# Fitting a minibinder to the sulfur reduction protein DsrE

How can a small protein cover exposed hydrophobic side chains while satisfying the polar and charged groups beside them? This site on the bacterial sulfur reduction protein DsrE poses that problem: its loops display phenylalanine, tryptophan and methionine, while nearby helices carry both acidic and basic residues.

Target sequence: MNKFLYVLSKGFEKSGGATRAMQFAALTAEAGHDTEAFLIDDAIHWAQWGMAEGIRASTGEHMKELLDKLVELKAPIHVCKACADKRLVGPDDLVNGTVLSGAPVLVKMMTDPEYKVFTF

Starting binder, 77 residues: SLLSHLEEFFERNVKMGRKFQMDTIESFIKGSYGDDPEIMKALDDFLKKVAGMYAKEAYDDFVNFMKKVKEILKRNQ

The predicted pose of the binder on its target:
């Protein structure tokens, strides 16, 4: 069993790439691997209440459905705290099943040899 | 509709007494209409005007902005 970390920086402007990344995260979680997502920069808005429902990628994927799938599978979804703070996004703005996490959490995973880390 | 989602989001922020989340609105409009220079101009003008406001204070400007976006989209059909 491997540990997978998906670091996503693509926001609403790159919704095709963002939904593809989260689709891969869902697939690795469904395959039985420990899977985590970490949203940084503009990607944090995907976890903001009411936002993912309003955006559908040109390729047909819907980020809301992918986020719901990860929550169902117990795959942690981290939201960059500094990125959220800068954007005035607080814990009450985030969908259930997501958590605000600082850089030490991300770096610990990135430096752990058990993690396969992919950035999108 | 995309615009209805944004209006509902804004109304929630007014109800909760929150500061206006400029980056959220900017990201949503850019993600939906970033290739439309007329909409992007309207967005920039709006964001400059409401910078630092609470959502309640920006309400009229937001309504006017959304009206302008809807007019531009109707003309471009």
């Amino acid at each position: 069993m491997n540990k997978f970390l998906y670091v996503l920086s693509k926001g609403f402007e790159k919704s095709g790439g963002a939904t593809r990344a989260m689709q891969f995260a869902a697939l690795t979680a469904e395959a039985g691997h420990d899977t985590e997502a970490f949203l940084i920069d503009d990607a944090i808005h995907w976890a903001q209440w009411g936002m993912a429902e309003g955006i559908r990628a040109s390729t047909g994927e819907h980020m809301k459905e992918l986020l719901d799938k990860l929550v169902e599978l117990k795959a942690p979804i981290h939201v960059c705290k500094a990125c959220a703070d800068k954007r005035l996004v607080g814990p009450d703005d985030l969908v259930n099943g997501t958590v605000l996490s600082g850089a030490p959490v991300l770096v610990k995973m990135m430096t752990d040899p058990e993690y396969k880390v992919f950035t999108f | 509709s995309l615009l209805s989602h944004l209006e509902e989001f804004f109304e929630r922020n007014v109800k909760m007494g929150r500061k206006f989340q400029m980056d959220t609105i900017e990201s949503f409009i850019k993600g939906s209409y970033g290739d439309d220079p007329e909409i992007m101009k309207a967005l920039d003008d709006f964001l400059k005007k409401v910078a630092g406001m609470y959502a309640k204070e920006a309400y009229d400007d937001f309504v006017n902005f959304m009206k302008k976006v809807k007019e531009i989209l109707k003309r471009n059909q």

All structures and outcomes here are computed by a structural model, so however plausible, they remain predictions untested by measurement. Each variant is made from the current lead and compared with it, beginning with the starting binder.

## p.Leu2Tyr/p.Arg18Trp

Problem: Binder Leu2, in helix 1, touches target Gly54, while Arg18, in the binder's loop, forms a salt bridge with target Asp93. What happens when both become aromatic?

Solution: Predicted affinity decreases, and the lead stays. The binder cannot be placed reliably, so its new contacts are unknown. Losing the charge opposite Asp93 may matter, but the mutations cannot be judged separately.

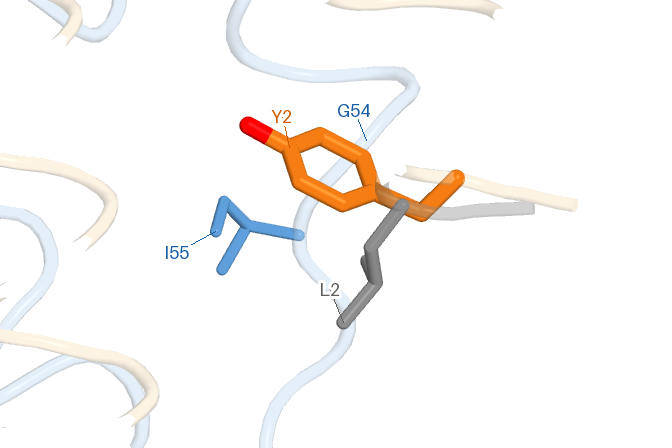
p.Leu2Tyr is overlaid on the lead's pose near target Gly54 and Ile55, with the old side chain gray, the new one orange and target residues blue. Only one of the repeated predictions is pictured each time, with dashes for its possible hydrogen bonds; the text counts only contacts that most of the models share.

## p.Arg18Met/p.Asp23Asn

Problem: Binder Arg18 pairs with target Asp93, and Asp23, in binder helix 2, lies against target Arg87. How does making both neutral affect the design?

Solution: Computed binding goes down sharply, and neither mutation is kept. No dependable arrangement emerges. Each original charge faces an opposite one, so the pair plausibly removes electrostatic attraction.

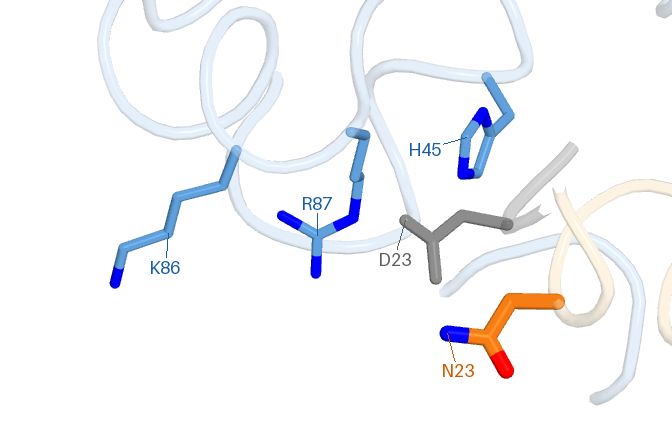
p.Asp23Asn is shown with target His45, Lys86 and Arg87.

## p.Ser27Tyr

Problem: Binder Ser27, in helix 2, rests against target Phe12. What does a tyrosine do here?

Solution: The variant is inferior by the score, so serine stays. Its placement is uncertain. Although tyrosine could in principle stack with phenylalanine, there may be too little room for its ring.

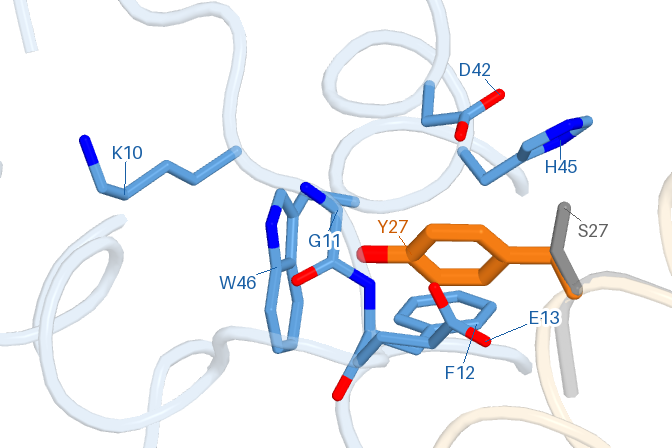
p.Ser27Tyr is overlaid on the lead's pose near target Phe12, Glu13, Asp42 and His45.

## p.Thr24Phe/p.Ser27Arg

Problem: In binder helix 2, Thr24 hydrogen-bonds to target Gln48 and nestles against it and Met51, while binder Ser27 meets target Phe12. What follows from enlarging both?

Solution: Predicted affinity decreases greatly, and the pair is dropped. The model finds no convincing complex. Phenylalanine cannot supply threonine's side-chain hydrogen bond, and either new residue might crowd the interface.

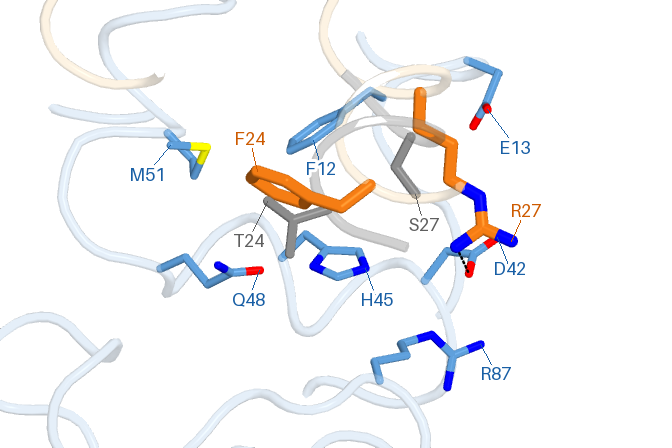
p.Thr24Phe/p.Ser27Arg appears with target Phe12, His45, Gln48 and Met51.

## p.Phe28Ile

Problem: Binder Phe28, in helix 2, covers target loop residues Phe12, Met51, Gly54 and Ile55. How does isoleucine, also hydrophobic, compare?

Solution: It is far inferior by the score, and phenylalanine stays. New contacts cannot be assigned. Hydrophobicity alone seems insufficient, perhaps because a short, branched chain lacks the ring's reach and flat face.

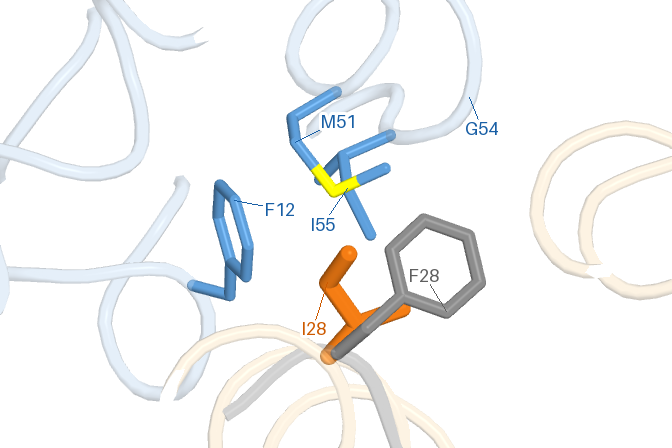
p.Phe28Ile is overlaid on the lead's pose among target Phe12, Met51, Gly54 and Ile55.

## p.Lys30Arg

Problem: Binder Lys30, in helix 2, lies against target Glu13. Does the choice of positive side chain matter?

Solution: Computed binding is essentially unchanged, and the lead keeps lysine. Arginine touches the same glutamate, suggesting that either long, basic residue serves.

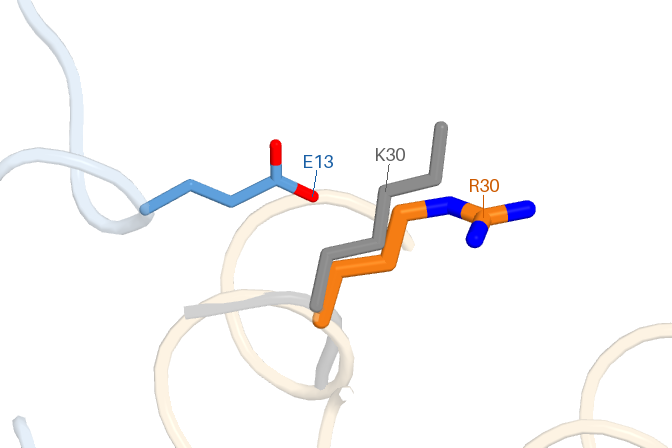
p.Lys30Arg is shown beside target Glu13.

## p.Gln21Phe

Problem: Gln21, in the binder's loop, hydrogen-bonds to target Gln48, Asp93 and the backbone of Leu88. What does a hydrophobic ring do in its place?

Solution: Predicted affinity decreases steeply, so glutamine remains. The binder's position becomes unclear. Glutamine's amide both donates and accepts hydrogen bonds, and phenylalanine probably leaves those polar partners unsatisfied.

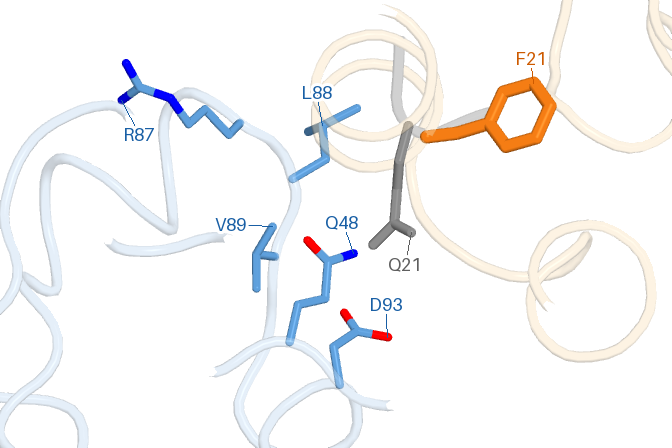
p.Gln21Phe is overlaid on the lead's pose near target Gln48, Leu88 and Asp93.

## p.Phe28Pro

Problem: The ring of binder Phe28 meets target Phe12, Met51, Gly54 and Ile55. How does proline fare there?

Solution: Computed binding goes far down, leaving the lead unchanged. The modelled complex is unreliable. Proline offers less surface and lacks a backbone amide hydrogen, so it may also distort helix 2.

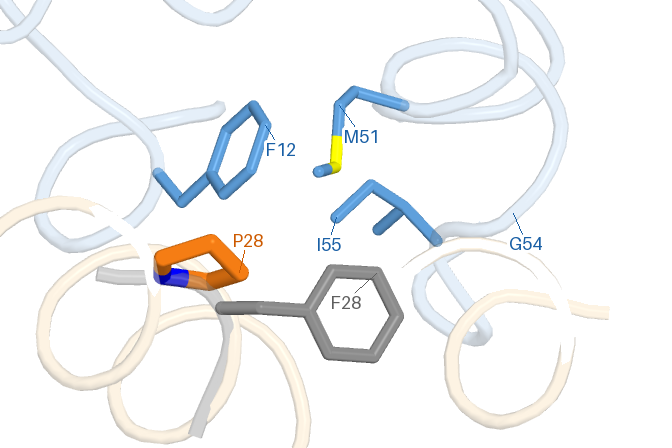
p.Phe28Pro appears with target Phe12, Met51, Gly54 and Ile55.

## p.Phe9Met

Problem: Binder Phe9, in helix 1, leans on target Met51. What comes of exchanging its ring for methionine's chain?

Solution: Predicted affinity increases, and this variant becomes the current lead. Met9 still touches target Met51, so a change of partner does not explain the gain. A flexible hydrophobic chain may simply fit more comfortably than a rigid ring.

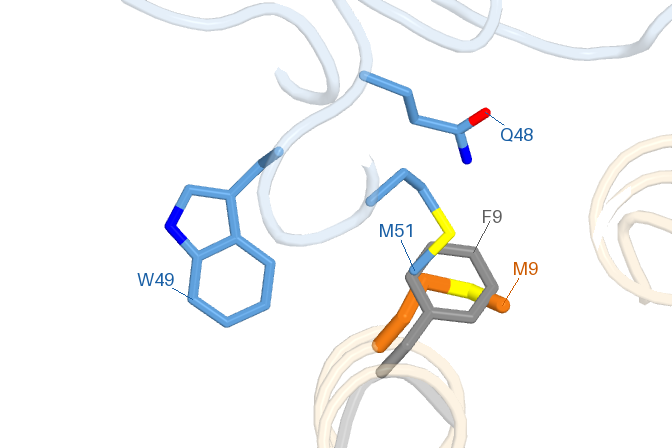
p.Phe9Met is shown with target Gln48, Trp49 and Met51.

## p.His5Asn

Problem: In the current lead, His5 of helix 1 hydrogen-bonds to the backbone of target Gly50 and touches Glu53 and Gly54. What does asparagine change?

Solution: The variant is about level by the score and is not adopted. Asn5 touches target Glu53 and hydrogen-bonds to its backbone. Binder Arg12 and Asp23 gain salt bridges to target Asp93 and Lys86, respectively, and binder Thr24 reaches target His45. However, binder Arg18 loses a bridge to target Asp92, and binder Phe28 leaves target Gly54 and Ile55. These shifts may cancel out.

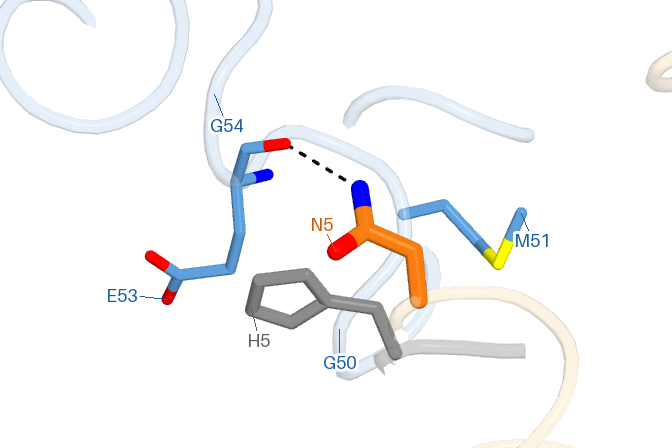
p.His5Asn appears with target Gly50, Met51, Glu53 and Gly54.

## p.Glu8Ser/p.Thr24Trp

Problem: Binder Glu8, in helix 1, contacts target Trp49. Binder Thr24 sits against target Met51 and Gln48, hydrogen-bonding to the latter. What if the first shrinks and the second grows?

Solution: Predicted affinity decreases markedly, and both mutations are discarded. No trustworthy contacts emerge. As with p.Thr24Phe/p.Ser27Arg, a ring replaces threonine and may be too bulky, though neither variant isolates that change.

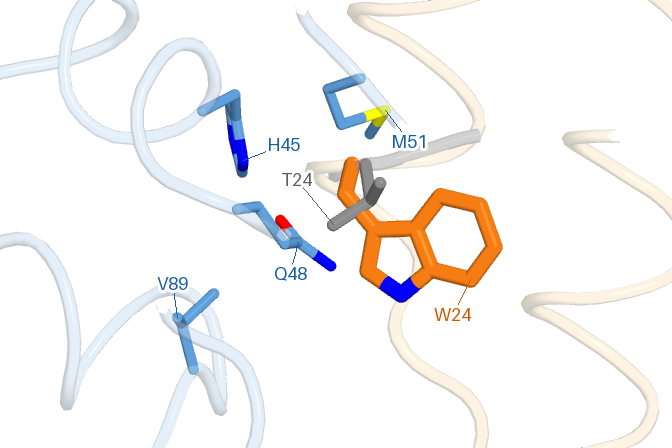
p.Thr24Trp is shown with target His45, Gln48, Met51 and Val89.

## p.Phe28Asn/p.Gly31Ile

Problem: Binder Phe28 contacts target Phe12, Met51, Gly54 and Ile55. A helical turn away, binder Gly31 only grazes target Phe12 and Glu13. What results from making the first polar and the second bulky?

Solution: The pair is far inferior by the score and is set aside. Its docking is unresolved. Losing the ring could suffice, given the other mutations at position 28, so isoleucine's own effect is unknown.

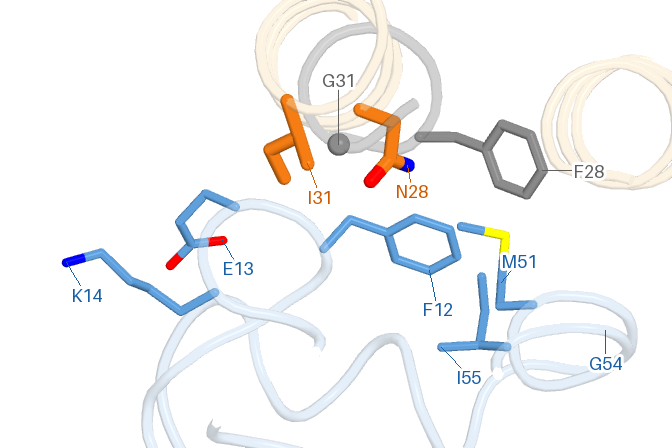
p.Phe28Asn/p.Gly31Ile appears with target Phe12, Glu13, Met51 and Ile55.

## p.Leu6Tyr

Problem: Binder Leu6, in helix 1, touches target Met51. How does the larger tyrosine compare?

Solution: Computed binding goes down, so leucine stays. Tyr6 keeps that contact, while binder Met9 reaches target Trp49 and binder Lys19 reaches target Leu88. Binder Arg12, however, loses its hydrogen bond to the backbone of target Asp92. The added packing may not repay that loss.

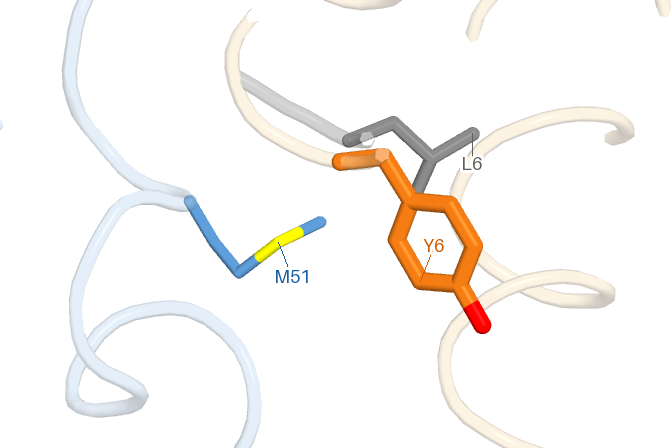
p.Leu6Tyr is shown beside target Met51.

## p.Asn13Tyr

Problem: Binder Asn13, in helix 1, makes only glancing contact with target Asp93. What does tyrosine's longer reach do?

Solution: Predicted affinity decreases substantially, and the lead stands. Tyr13 lies against target Trp49 and hydrogen-bonds to its backbone. Meanwhile, target Asp92 loses its backbone hydrogen bond with binder Arg12 and its salt bridge with binder Arg18, and binder Gln21 no longer bonds to target Gln48. The new contact apparently disturbs a more valuable polar network.

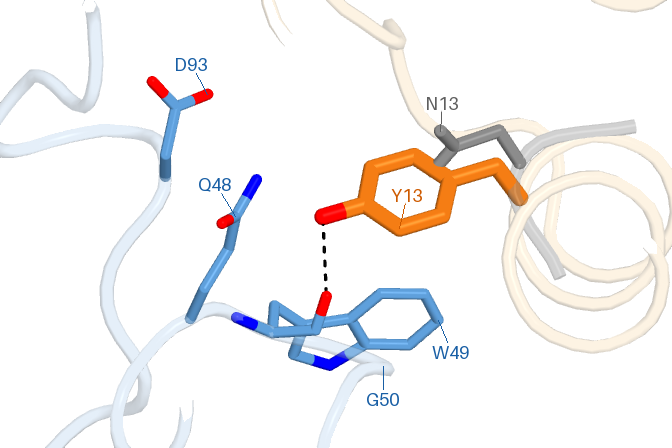
p.Asn13Tyr is shown near target Gln48, Trp49, Gly50 and Asp93, with the earlier binder overlaid on the variant's pose.

## p.Phe28Thr

Problem: Binder Phe28 spans target Phe12, Met51, Gly54 and Ile55. What does threonine, with its methyl and hydroxyl groups, do here?

Solution: Computed binding goes down heavily, and the mutation is not kept. The binder has no well-defined placement. Threonine is probably too small and polar to cover this patch.

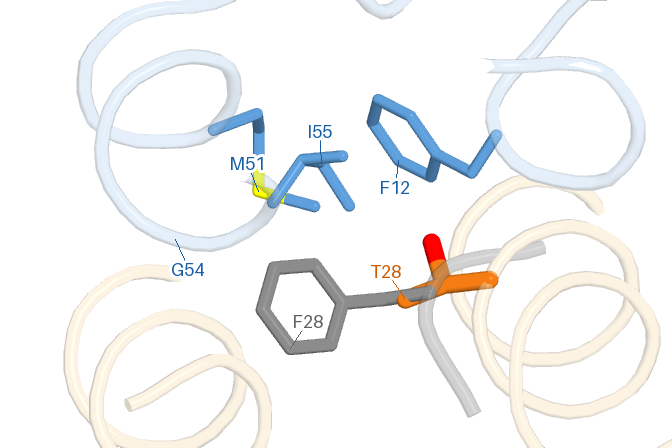
p.Phe28Thr appears with target Phe12, Met51, Gly54 and Ile55.

## p.His5Asn/p.Glu8Asn

Problem: Binder His5 hydrogen-bonds to the backbone of target Gly50 and touches Glu53 and Gly54, while binder Glu8 rests on target Trp49. What happens when both become asparagine?

Solution: The variant is superior by the score and becomes the current lead. Asn5 touches target Met51 and Glu53 and hydrogen-bonds to their backbones, while Asn8 stays against target Trp49. Binder Leu2 gains target Ile55, and binder Arg12 and Asp23 form salt bridges with target Asp93 and Lys86, respectively. Binder Arg18 loses its bridge to target Asp92, and binder Phe28 loses target Gly54 and Ile55.

Since p.His5Asn alone makes little difference, p.Glu8Asn appears to contribute, independently or jointly with it. Removing a negative charge may help near this site's acidic residues.

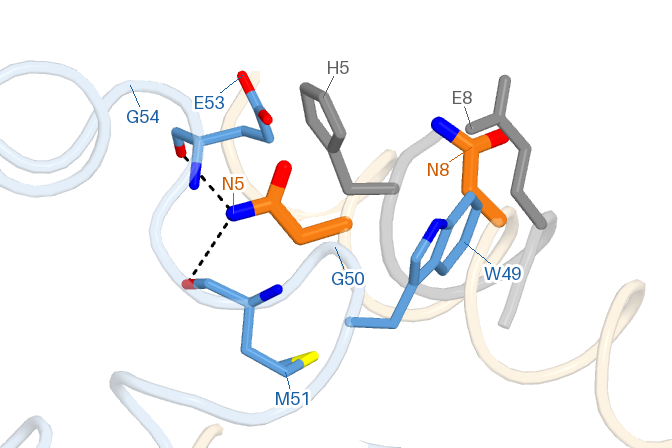
p.His5Asn/p.Glu8Asn is shown with target Trp49, Gly50, Met51, Glu53 and Gly54.

## p.Arg18Lys

Problem: In the current lead, loop residue Arg18 forms a salt bridge with target Asp93. What does the same charge in a different shape do?

Solution: Computed binding goes up, and the mutation is carried forward. Lys18 forms salt bridges with target Asp92 and Asp93 and lies against the latter. Contacts lapse between binder Asn5 and target Met51, and between binder Ser27 and target Phe12. Lysine's compact ammonium group may sit more readily between the neighbouring carboxylates.

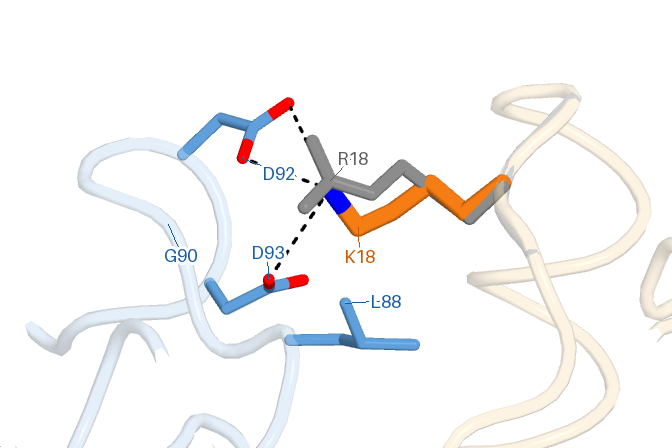
p.Arg18Lys appears with target Leu88, Gly90, Asp92 and Asp93.

## p.Phe28Asp

Problem: Binder Phe28 now touches target Phe12 and Met51. How does aspartate fare in this setting?

Solution: Predicted affinity decreases sharply, so phenylalanine is retained. The complex is too uncertain to show new contacts. A carboxylate would probably be costly to bury against these nonpolar side chains, on top of losing the ring.

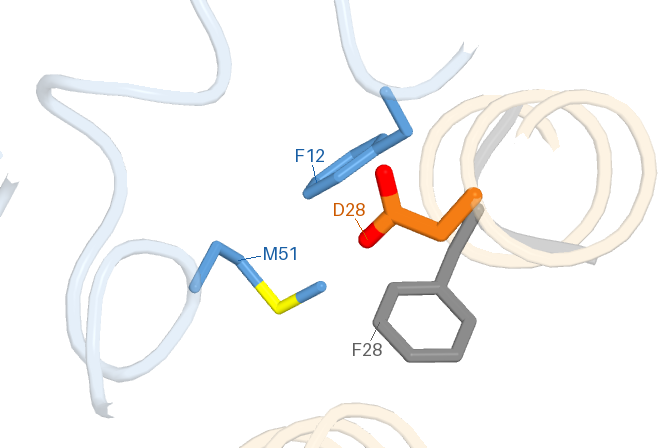
p.Phe28Asp is overlaid on the lead's pose beside target Phe12 and Met51.

## What this target wants from a binder

The best design overall carries p.His5Asn/p.Glu8Asn/p.Phe9Met/p.Arg18Lys. It is far superior to the start by the score, and its interface is predicted with confidence.

Final sequence: SLLSNLENMFERNVKMGKKFQMDTIESFIKGSYGDDPEIMKALDDFLKKVAGMYAKEAYDDFVNFMKKVKEILKRNQ

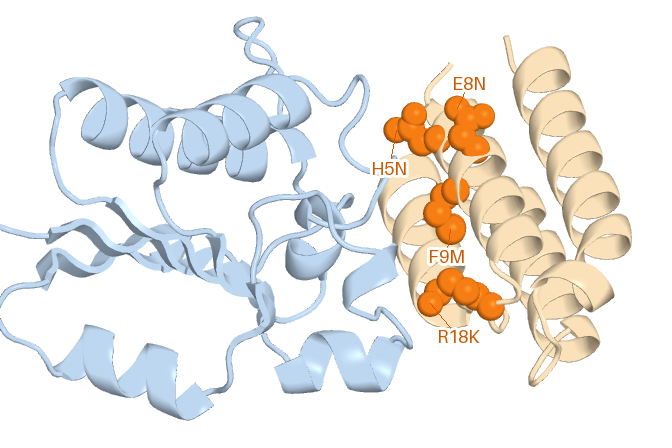
The whole final complex is shown with the target pale blue, the binder pale orange and side chains that differ from the start as orange spheres.

The predictions favor a hydrophobic centre around target Met51, with flexible methionine at binder position 9 and phenylalanine at 28, where it also covers target Phe12. Along helix 1, they favor asparagines at 5 and 8 together, meeting the backbone of target Glu53 and the neighbouring Trp49, respectively.

Around that centre, they favor matched polar groups. Binder Arg12 and Lys18 engage target Asp92 and Asp93, and binder Asp23 pairs with target Lys86. The amide of binder Gln21 and the small, hydroxyl-bearing Thr24 hydrogen-bond to target Gln48. Binder position 30 accepts lysine or arginine.

They argue against smaller or polar replacements for binder Phe28, phenylalanine at 21, and tyrosine at 6, 13 or 27. Less certainly, because the evidence comes from paired mutations, they also disfavor large rings at 24 and the loss of charge at 18 and 23.